# A nanobody against an EF-hand protein from Thermomonosporaceae

The binder covers a largely helical surface in the N-terminal half of an EF-hand domain-containing protein from Thermomonosporaceae, where hydrophobic side chains lie among polar and acidic ones. All structures and outcomes here are computed predictions, unverified by experiment.

Target: MANVEDYRATFEMVDVDGDGYISAAELKNLMSALGQEITDSRAVEVIVEGDRSRDGKLSLEEFAQFVASYGI

Starting nanobody: QVQLQESGGGLVQPGGSLRLSCAASGSSIRNMIMGWYRQDPGKGRELVALILSDAVKMYAGSVKGRFTISRDNAKNTVYLEMSSLKPEDTAVYYCNAIKFLRPPSHDEFWGQGTQVTVSS

A model of the two together, with the target as the first chain:
């Protein structure tokens, strides 16, 4: 299980708007920067799978779980 | 805006160790994803290691357990500690920095590279 606080610095780098969530666009930008281009639909799939609140975004905890499990 | 300068490469025997350094100037690396890539002649650059934060590090499978990435924000420097080196680790090693902007934009910065040669 990922320690959520370990991912806060990374989350804040990606969350350029500073709204406390990671949008599909920010997730796609992260993946693009790491050389792993994903489609808009793939980015939405990741958000939907992790987004228990159904607001179309990832919280810090959900982001941490994605990064820990995906192995970027 | 940030300039990256690698150092620490050289010739080493199989099983040996090297420490690469990447000194950054012009801007702080605190809010950047830092990485090391390597390139064989005639091939594309291969990811070796990423440090997203001090607690979040990722490695290519071929170097796991042998290489360690770290950063020292006070010295504005990133390191790659390489041990148990093999001939297949021979490459030019590049330091990389990524700063996110408003999506879909990000800045990428690269050093000029340092040669690592592992040969008996």
């Amino acid at each position: 299980m990922a320690n959520v606080e370990d991912y806060r610095a990374t989350f804040e780098m990606v969350d350029v708007d500073g709204d406390g969530y990671i949008s599909a666009a920010e997730l796609k930008n992260l993946m693009s920067a790491l050389g792993q281009e994903i489609t808009d639909s793939r980015a939405v799939e990741v958000i939907v799978e992790g987004d228990r609140s159904r607001d179309g975004k990832l919280s810090l905890e959900e982001f941490a779980q994605f990064v820990a499990s995906y192995g970027i | 805006q940030v300039q990256l300068q690698e150092s620490g490469g050289g010739l080493v025997q199989p099983g040996g160790s090297l420490r690469l350094s990447c000194a950054a100037s012009g801007s702080s690396i605190r809010n950047m994803i830092m990485g090391w890539y390597r390139q064989d002649p005639g091939k594309g650059r291969e990811l070796v290691a990423l440090i997203l934060s001090d607690a979040v590090k990722m490695y290519a499978g071929s170097v796991k357990g042998r290489f360690t990435i770290s950063r020292d924000n006070a010295k504005n420097t990133v390191y790659l500690e390489m041990s148990s080196l093999k001939p297949e680790d021979t490459a030019v090693y590049y330091c990389n920095a990524i700063k996110f902007l408003r999506p879909p934009s990000h800045d990428e910065f690269w050093g000029q590279g340092t040669q690592v040669t592992v040969s008996s």

Numbering is sequential along each chain and follows no antibody scheme. Each design changes the incumbent, the best binder so far, and is compared with it.

## F100Q

The F100Q variant is predicted to bind far more weakly than the incumbent. The binder's Phe100, in CDR3, rests against the target's Met13, Val14, Asn29, Leu30 and Ala33. With glutamine, no reliable binding arrangement emerges, probably because a polar amide is a poor substitute for a ring on this mostly hydrophobic patch. Phe100 stays.

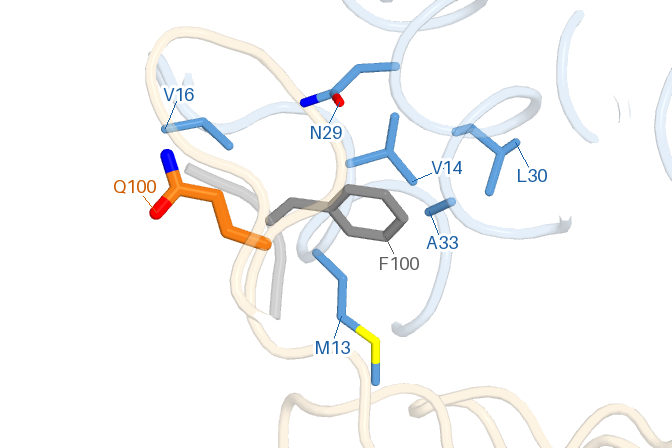
F100Q laid onto the incumbent's pose, with the old side chain gray, the new one orange and target residues, including Met13, Val14 and Leu30, blue. Dashes in these pictures mark polar contacts in a single prediction; some don't hold up in repeat predictions, and the text doesn't count them.

## H106G

Consider H106G: relative to the incumbent, predicted affinity drops sharply. His106, in CDR3, hydrogen-bonds to the target's Asn29 and lies against Ser32 and Ala33. Glycine has no side chain to do either and may also loosen the loop. The variant's placement is uncertain, and the change is dropped.

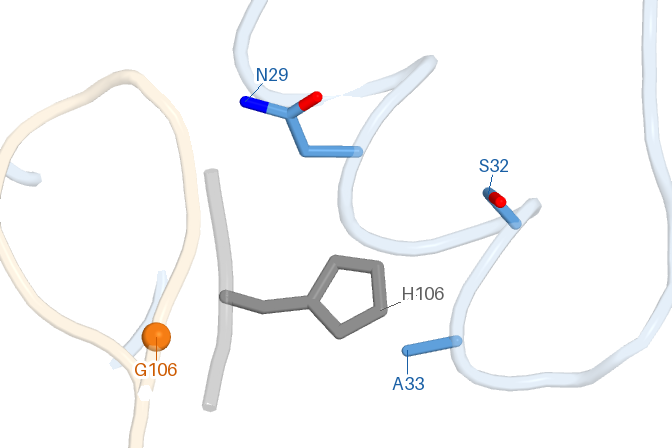
H106G beside the target's Asn29, Ser32 and Ala33.

## S105D

The S105D variant is expected to bind about as well as the incumbent. This CDR3 residue bonds to the target's Asn29 through its backbone, which aspartate does just as serine did. Elsewhere, the binder's Met58 picks up the target's Tyr70, to no evident benefit. Ser105 remains.

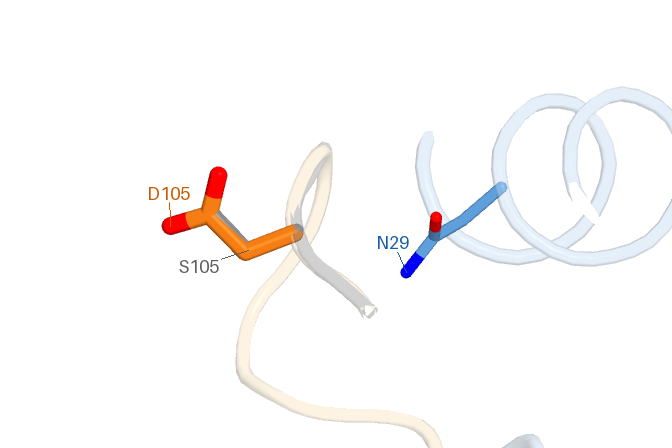
S105D beside the target's Asn29.

## H106R

Set against the incumbent, H106R is predicted to bind more tightly. Arginine preserves histidine's hydrogen bond to the target's Asn29 and its packing on Ser32 and Ala33, and adds a hydrogen bond to Ser32. Its long chain and multiple donors plausibly let it serve both polar residues at once. This design becomes the incumbent.

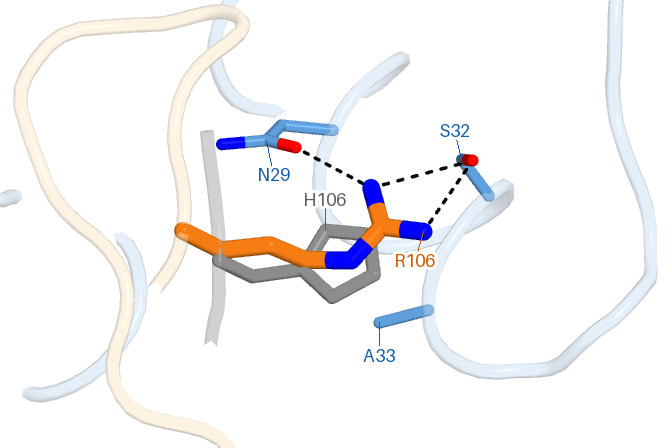
H106R with the target's Asn29, Ser32 and Ala33.

## P104N

With P104N, predicted affinity is essentially unchanged. Proline and asparagine at this CDR3 position both only graze the target's Asn29. Nearby, the binder's Arg102 and Pro103 gain backbone hydrogen bonds to Asn29, and Pro103 trades the target's Ala25 for Val16. The rearrangement brings no net advantage, so the change is not kept.

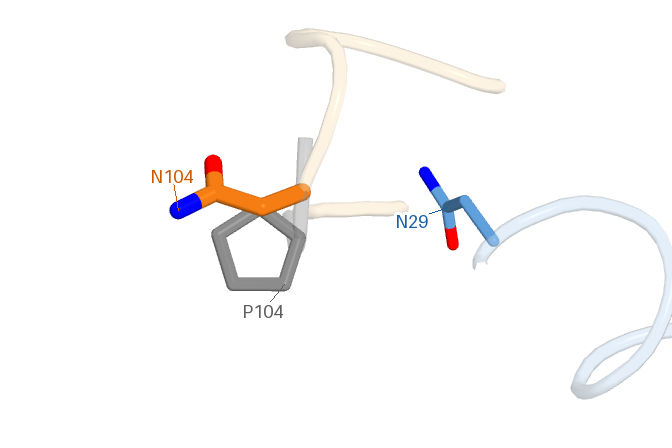
P104N near the target's Asn29.

## F100H

The F100H variant is expected to bind far less tightly than the incumbent, and it has no dependable pose. Histidine is aromatic, but smaller and more polar than phenylalanine. A ring alone therefore seems insufficient for the patch around the target's Met13, Val14 and Leu30. Phe100 is retained.

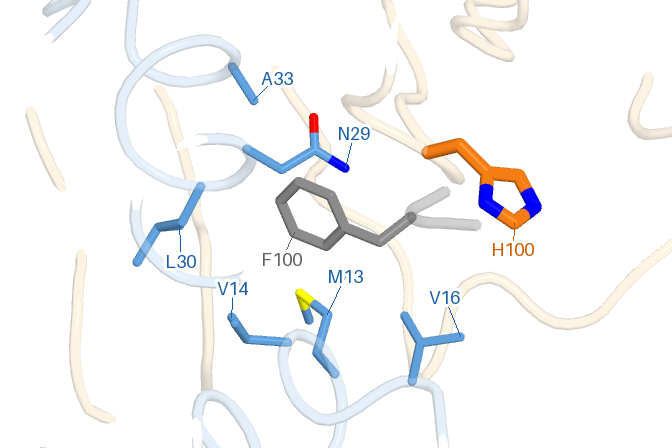
F100H laid onto the incumbent's pose, with the target's Met13, Val14, Val16, Asn29, Leu30 and Ala33.

## V56L and L101V

Together, V56L and L101V give tighter predicted binding than the incumbent. In CDR2, Val56 touches the target's Tyr7 and Ile72, and the longer leucine reaches Thr10 as well. In CDR3, residue 101 only brushes the target's Val16 and Asn29, whether leucine or valine. The extra hydrophobic reach at 56 is a plausible explanation, but neither change is tested alone. Both carry forward.

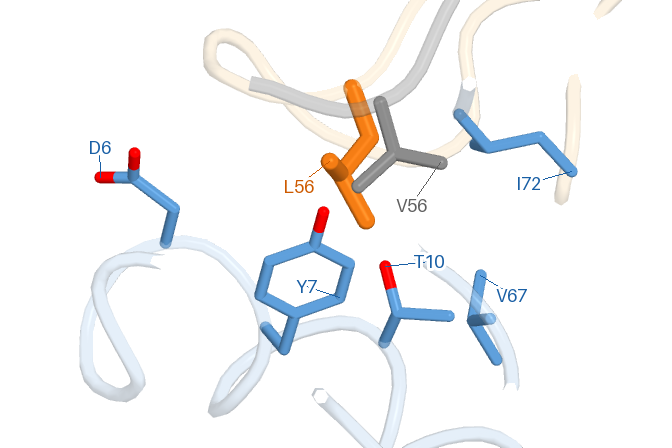
V56L among the target's Asp6, Tyr7, Thr10, Val67 and Ile72.

## L52P

Consider L52P: predicted affinity falls far below the incumbent's. Leu52, in CDR2, sits against the target's Thr10 and Leu34, whereas the proline variant cannot be placed with confidence. Proline shortens the hydrophobic side chain and constrains the backbone, and either could be responsible. Leu52 stays.

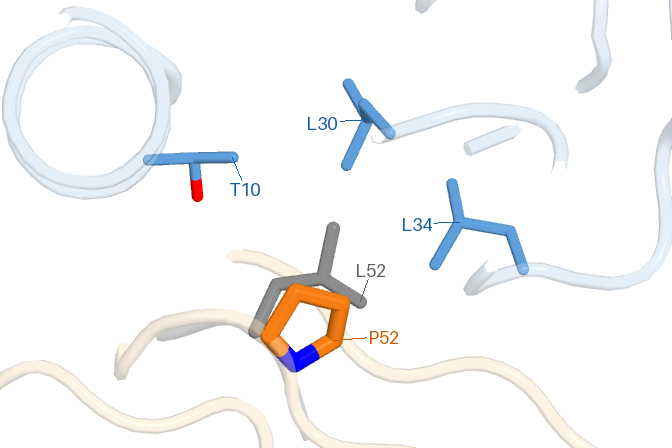
L52P laid onto the incumbent's pose, with the target's Thr10, Leu30 and Leu34.

## A55L and R106K

The variant with A55L and R106K is expected to bind less tightly than the incumbent. Leucine at 55, in CDR2, meets the target's Asp6 just as alanine did. Lysine at 106 keeps the packing on the target's Ser32 and Ala33 and the hydrogen bond to Ser32, but loses the bond to Asn29. That suggests positive charge alone cannot replace arginine's branched tip, although A55L may share the blame. Neither is kept.

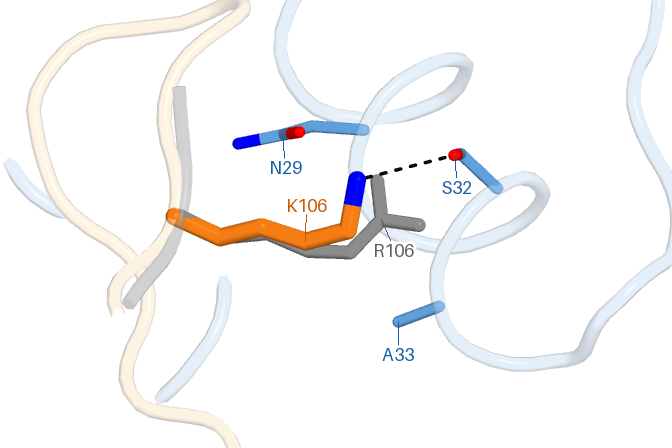
R106K beside the target's Asn29, Ser32 and Ala33.

## P104A

Compared with the incumbent, P104A is predicted to bind more tightly. Where proline hardly reached the target's Asn29, alanine makes a backbone hydrogen bond to it and nestles against Ala25 and Glu26, taking over that packing from the binder's Pro103. The binder's Arg102 gains a salt bridge to Asp17, and Arg106 a bond to the Asn29 backbone, while Leu56 loses touch with Thr10.

Removing proline frees the backbone, but asparagine does that too without benefit, so alanine's small nonpolar side chain probably matters in seating the loop. This design is the new incumbent.

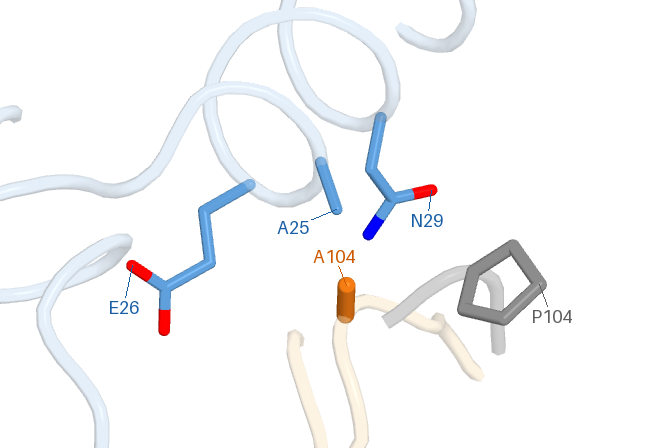
P104A with the target's Ala25, Glu26 and Asn29.

## F100W

F100W lowers predicted affinity sharply. Tryptophan keeps the target's Val14, Leu30 and Ala33 and reaches Val16, but gives up Met13 and Asn29. The binder's Ser105 also loses its bond to Asn29, and Arg106 comes away from Ser32. The larger ring appears to displace the rest of CDR3, so Phe100 stays.

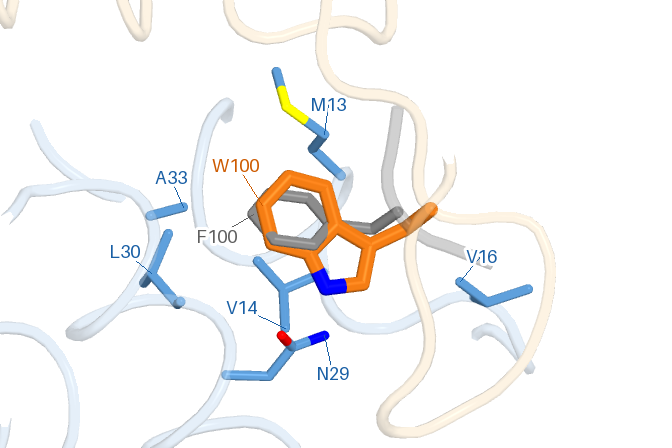
F100W among the target's Met13, Val14, Val16, Asn29, Leu30 and Ala33.

## L50F and R106S

The variant with L50F and R106S is expected to bind far more weakly than the incumbent. Phenylalanine at 50, in CDR2, touches the target's Leu34 as leucine did. Serine at 106 only skims Asn29, forfeiting arginine's hydrogen bonds and its packing on Ser32 and Ala33. The binder's Met58 also loses Leu34, and Ala104 loses Glu26. The short serine is the likelier cause, given the earlier glycine result, but the bulkier residue 50 may contribute. Both are dropped.

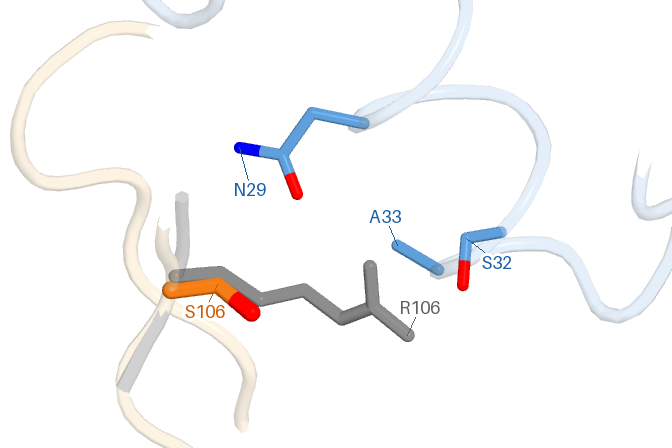
R106S beside the target's Asn29, Ser32 and Ala33.

## S28T

S28T and the incumbent are predicted to bind about equally well. Neither serine nor threonine at this CDR1 position makes lasting contact with the target, so the added methyl group has little to act on. Ser28 remains.

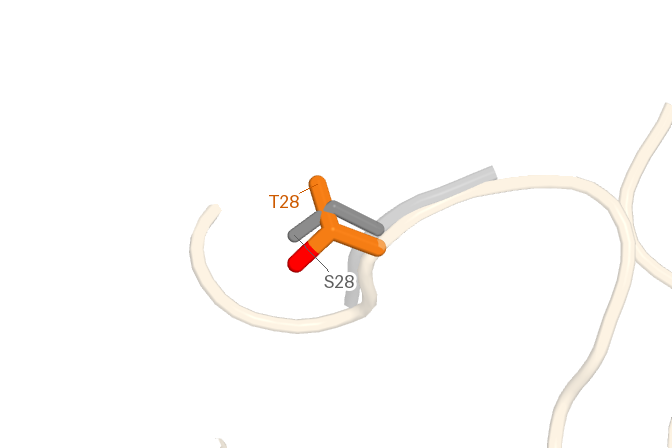
S28T, with no target residue near enough to be drawn.

## R102K

Consider R102K: predicted affinity is neither appreciably raised nor lowered. Like arginine, lysine at this CDR3 position lies on the target's Val16 and forms a salt bridge with Asp17, and it adds some packing against Asp17. Either long, positive side chain seems to serve. The incumbent keeps Arg102.

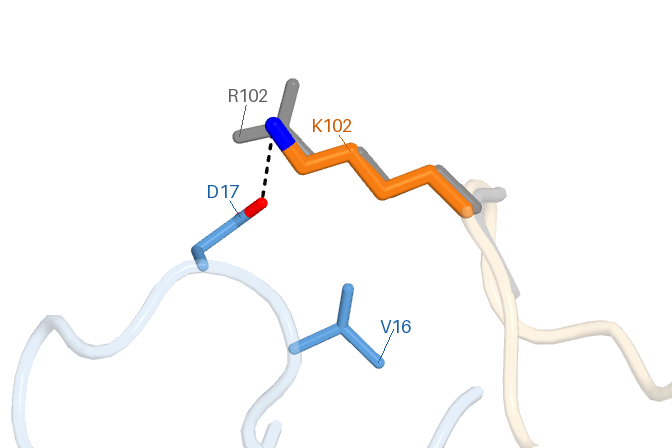
R102K with the target's Val16 and Asp17.

## L50D and L52Y

The variant with L50D and L52Y is expected to bind far less tightly than the incumbent. Both leucines cover the target's Leu34, and Leu52 also meets Thr10. Once they are replaced, no trustworthy pose is found. Aspartate would put a charge against a hydrophobic residue and tyrosine could crowd the site, but their effects cannot be separated. Both leucines stay.

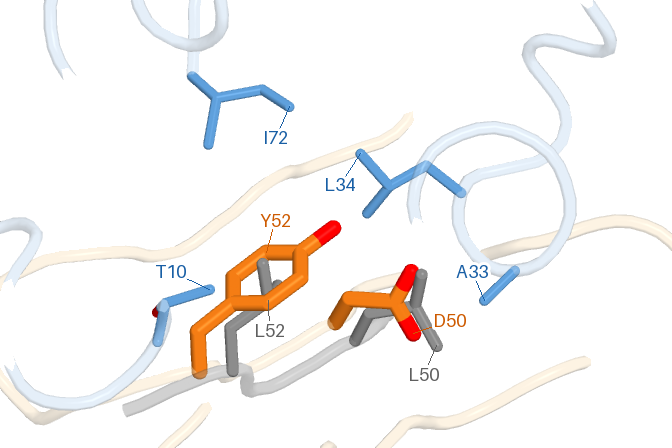
L52Y and L50D with the target's Thr10, Ala33, Leu34 and Ile72.

## R106H

Restoring histidine with R106H gives weaker predicted binding than the incumbent. Histidine holds one hydrogen bond to the target's Asn29 and still touches Ala33, but loses Ser32 and the bond to the Asn29 backbone. The binder's Ala104 loses its own bond to Asn29 too. This agrees with the earlier comparison of the two residues, and Arg106 stays.

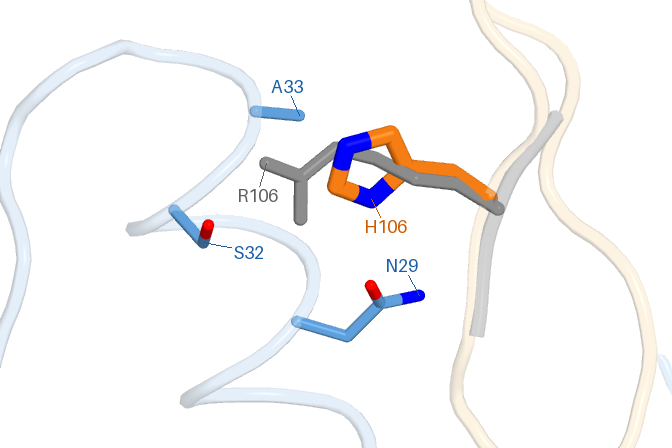
R106H beside the target's Asn29, Ser32 and Ala33.

## What this target wants from a binder

The best design carries V56L, L101V, P104A and H106R. It is predicted to bind far more tightly than the starting nanobody, with moderate confidence in the modelled interface.

Final nanobody: QVQLQESGGGLVQPGGSLRLSCAASGSSIRNMIMGWYRQDPGKGRELVALILSDALKMYAGSVKGRFTISRDNAKNTVYLEMSSLKPEDTAVYYCNAIKFVRPASRDEFWGQGTQVTVSS

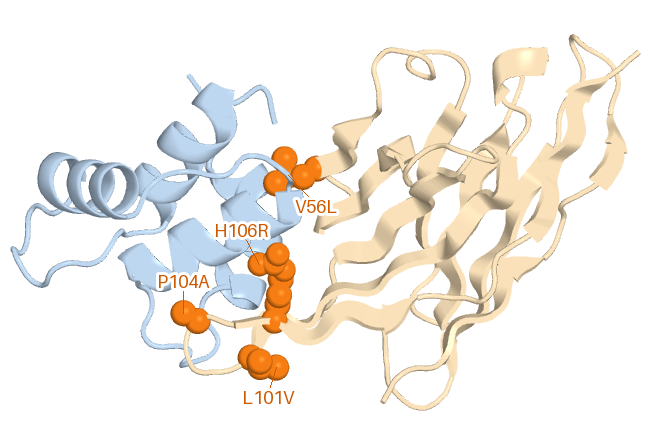
The whole final complex, with the target pale blue, the binder pale orange and side chains that differ from the start as orange spheres.

The predictions favor a closely fitted hydrophobic center. The binder's Phe100 covers the target's Met13, Val14, Leu30 and Ala33, flanked by the binder's Ile33 and Ile98, which are untested. In CDR2, they favor keeping Leu50 and Leu52 over the target's Leu34. Leu56, against the target's Tyr7, is supported only in combination with Val101.

Around that center, they favor a CDR3 that hydrogen-bonds to the target's Asn29. Arginine at binder position 106 engages both Asn29 and Ser32, while a small alanine at 104 lets the backbone join in. Position 102 accepts arginine or lysine opposite the target's Asp17, and positions 105 and 28 tolerate the one change tried at each.

The predictions argue against polar or oversized residues at 100, proline at 52, aspartate at 50 paired with tyrosine at 52, and side chains at 106 that cannot span the target's Asn29 and Ser32.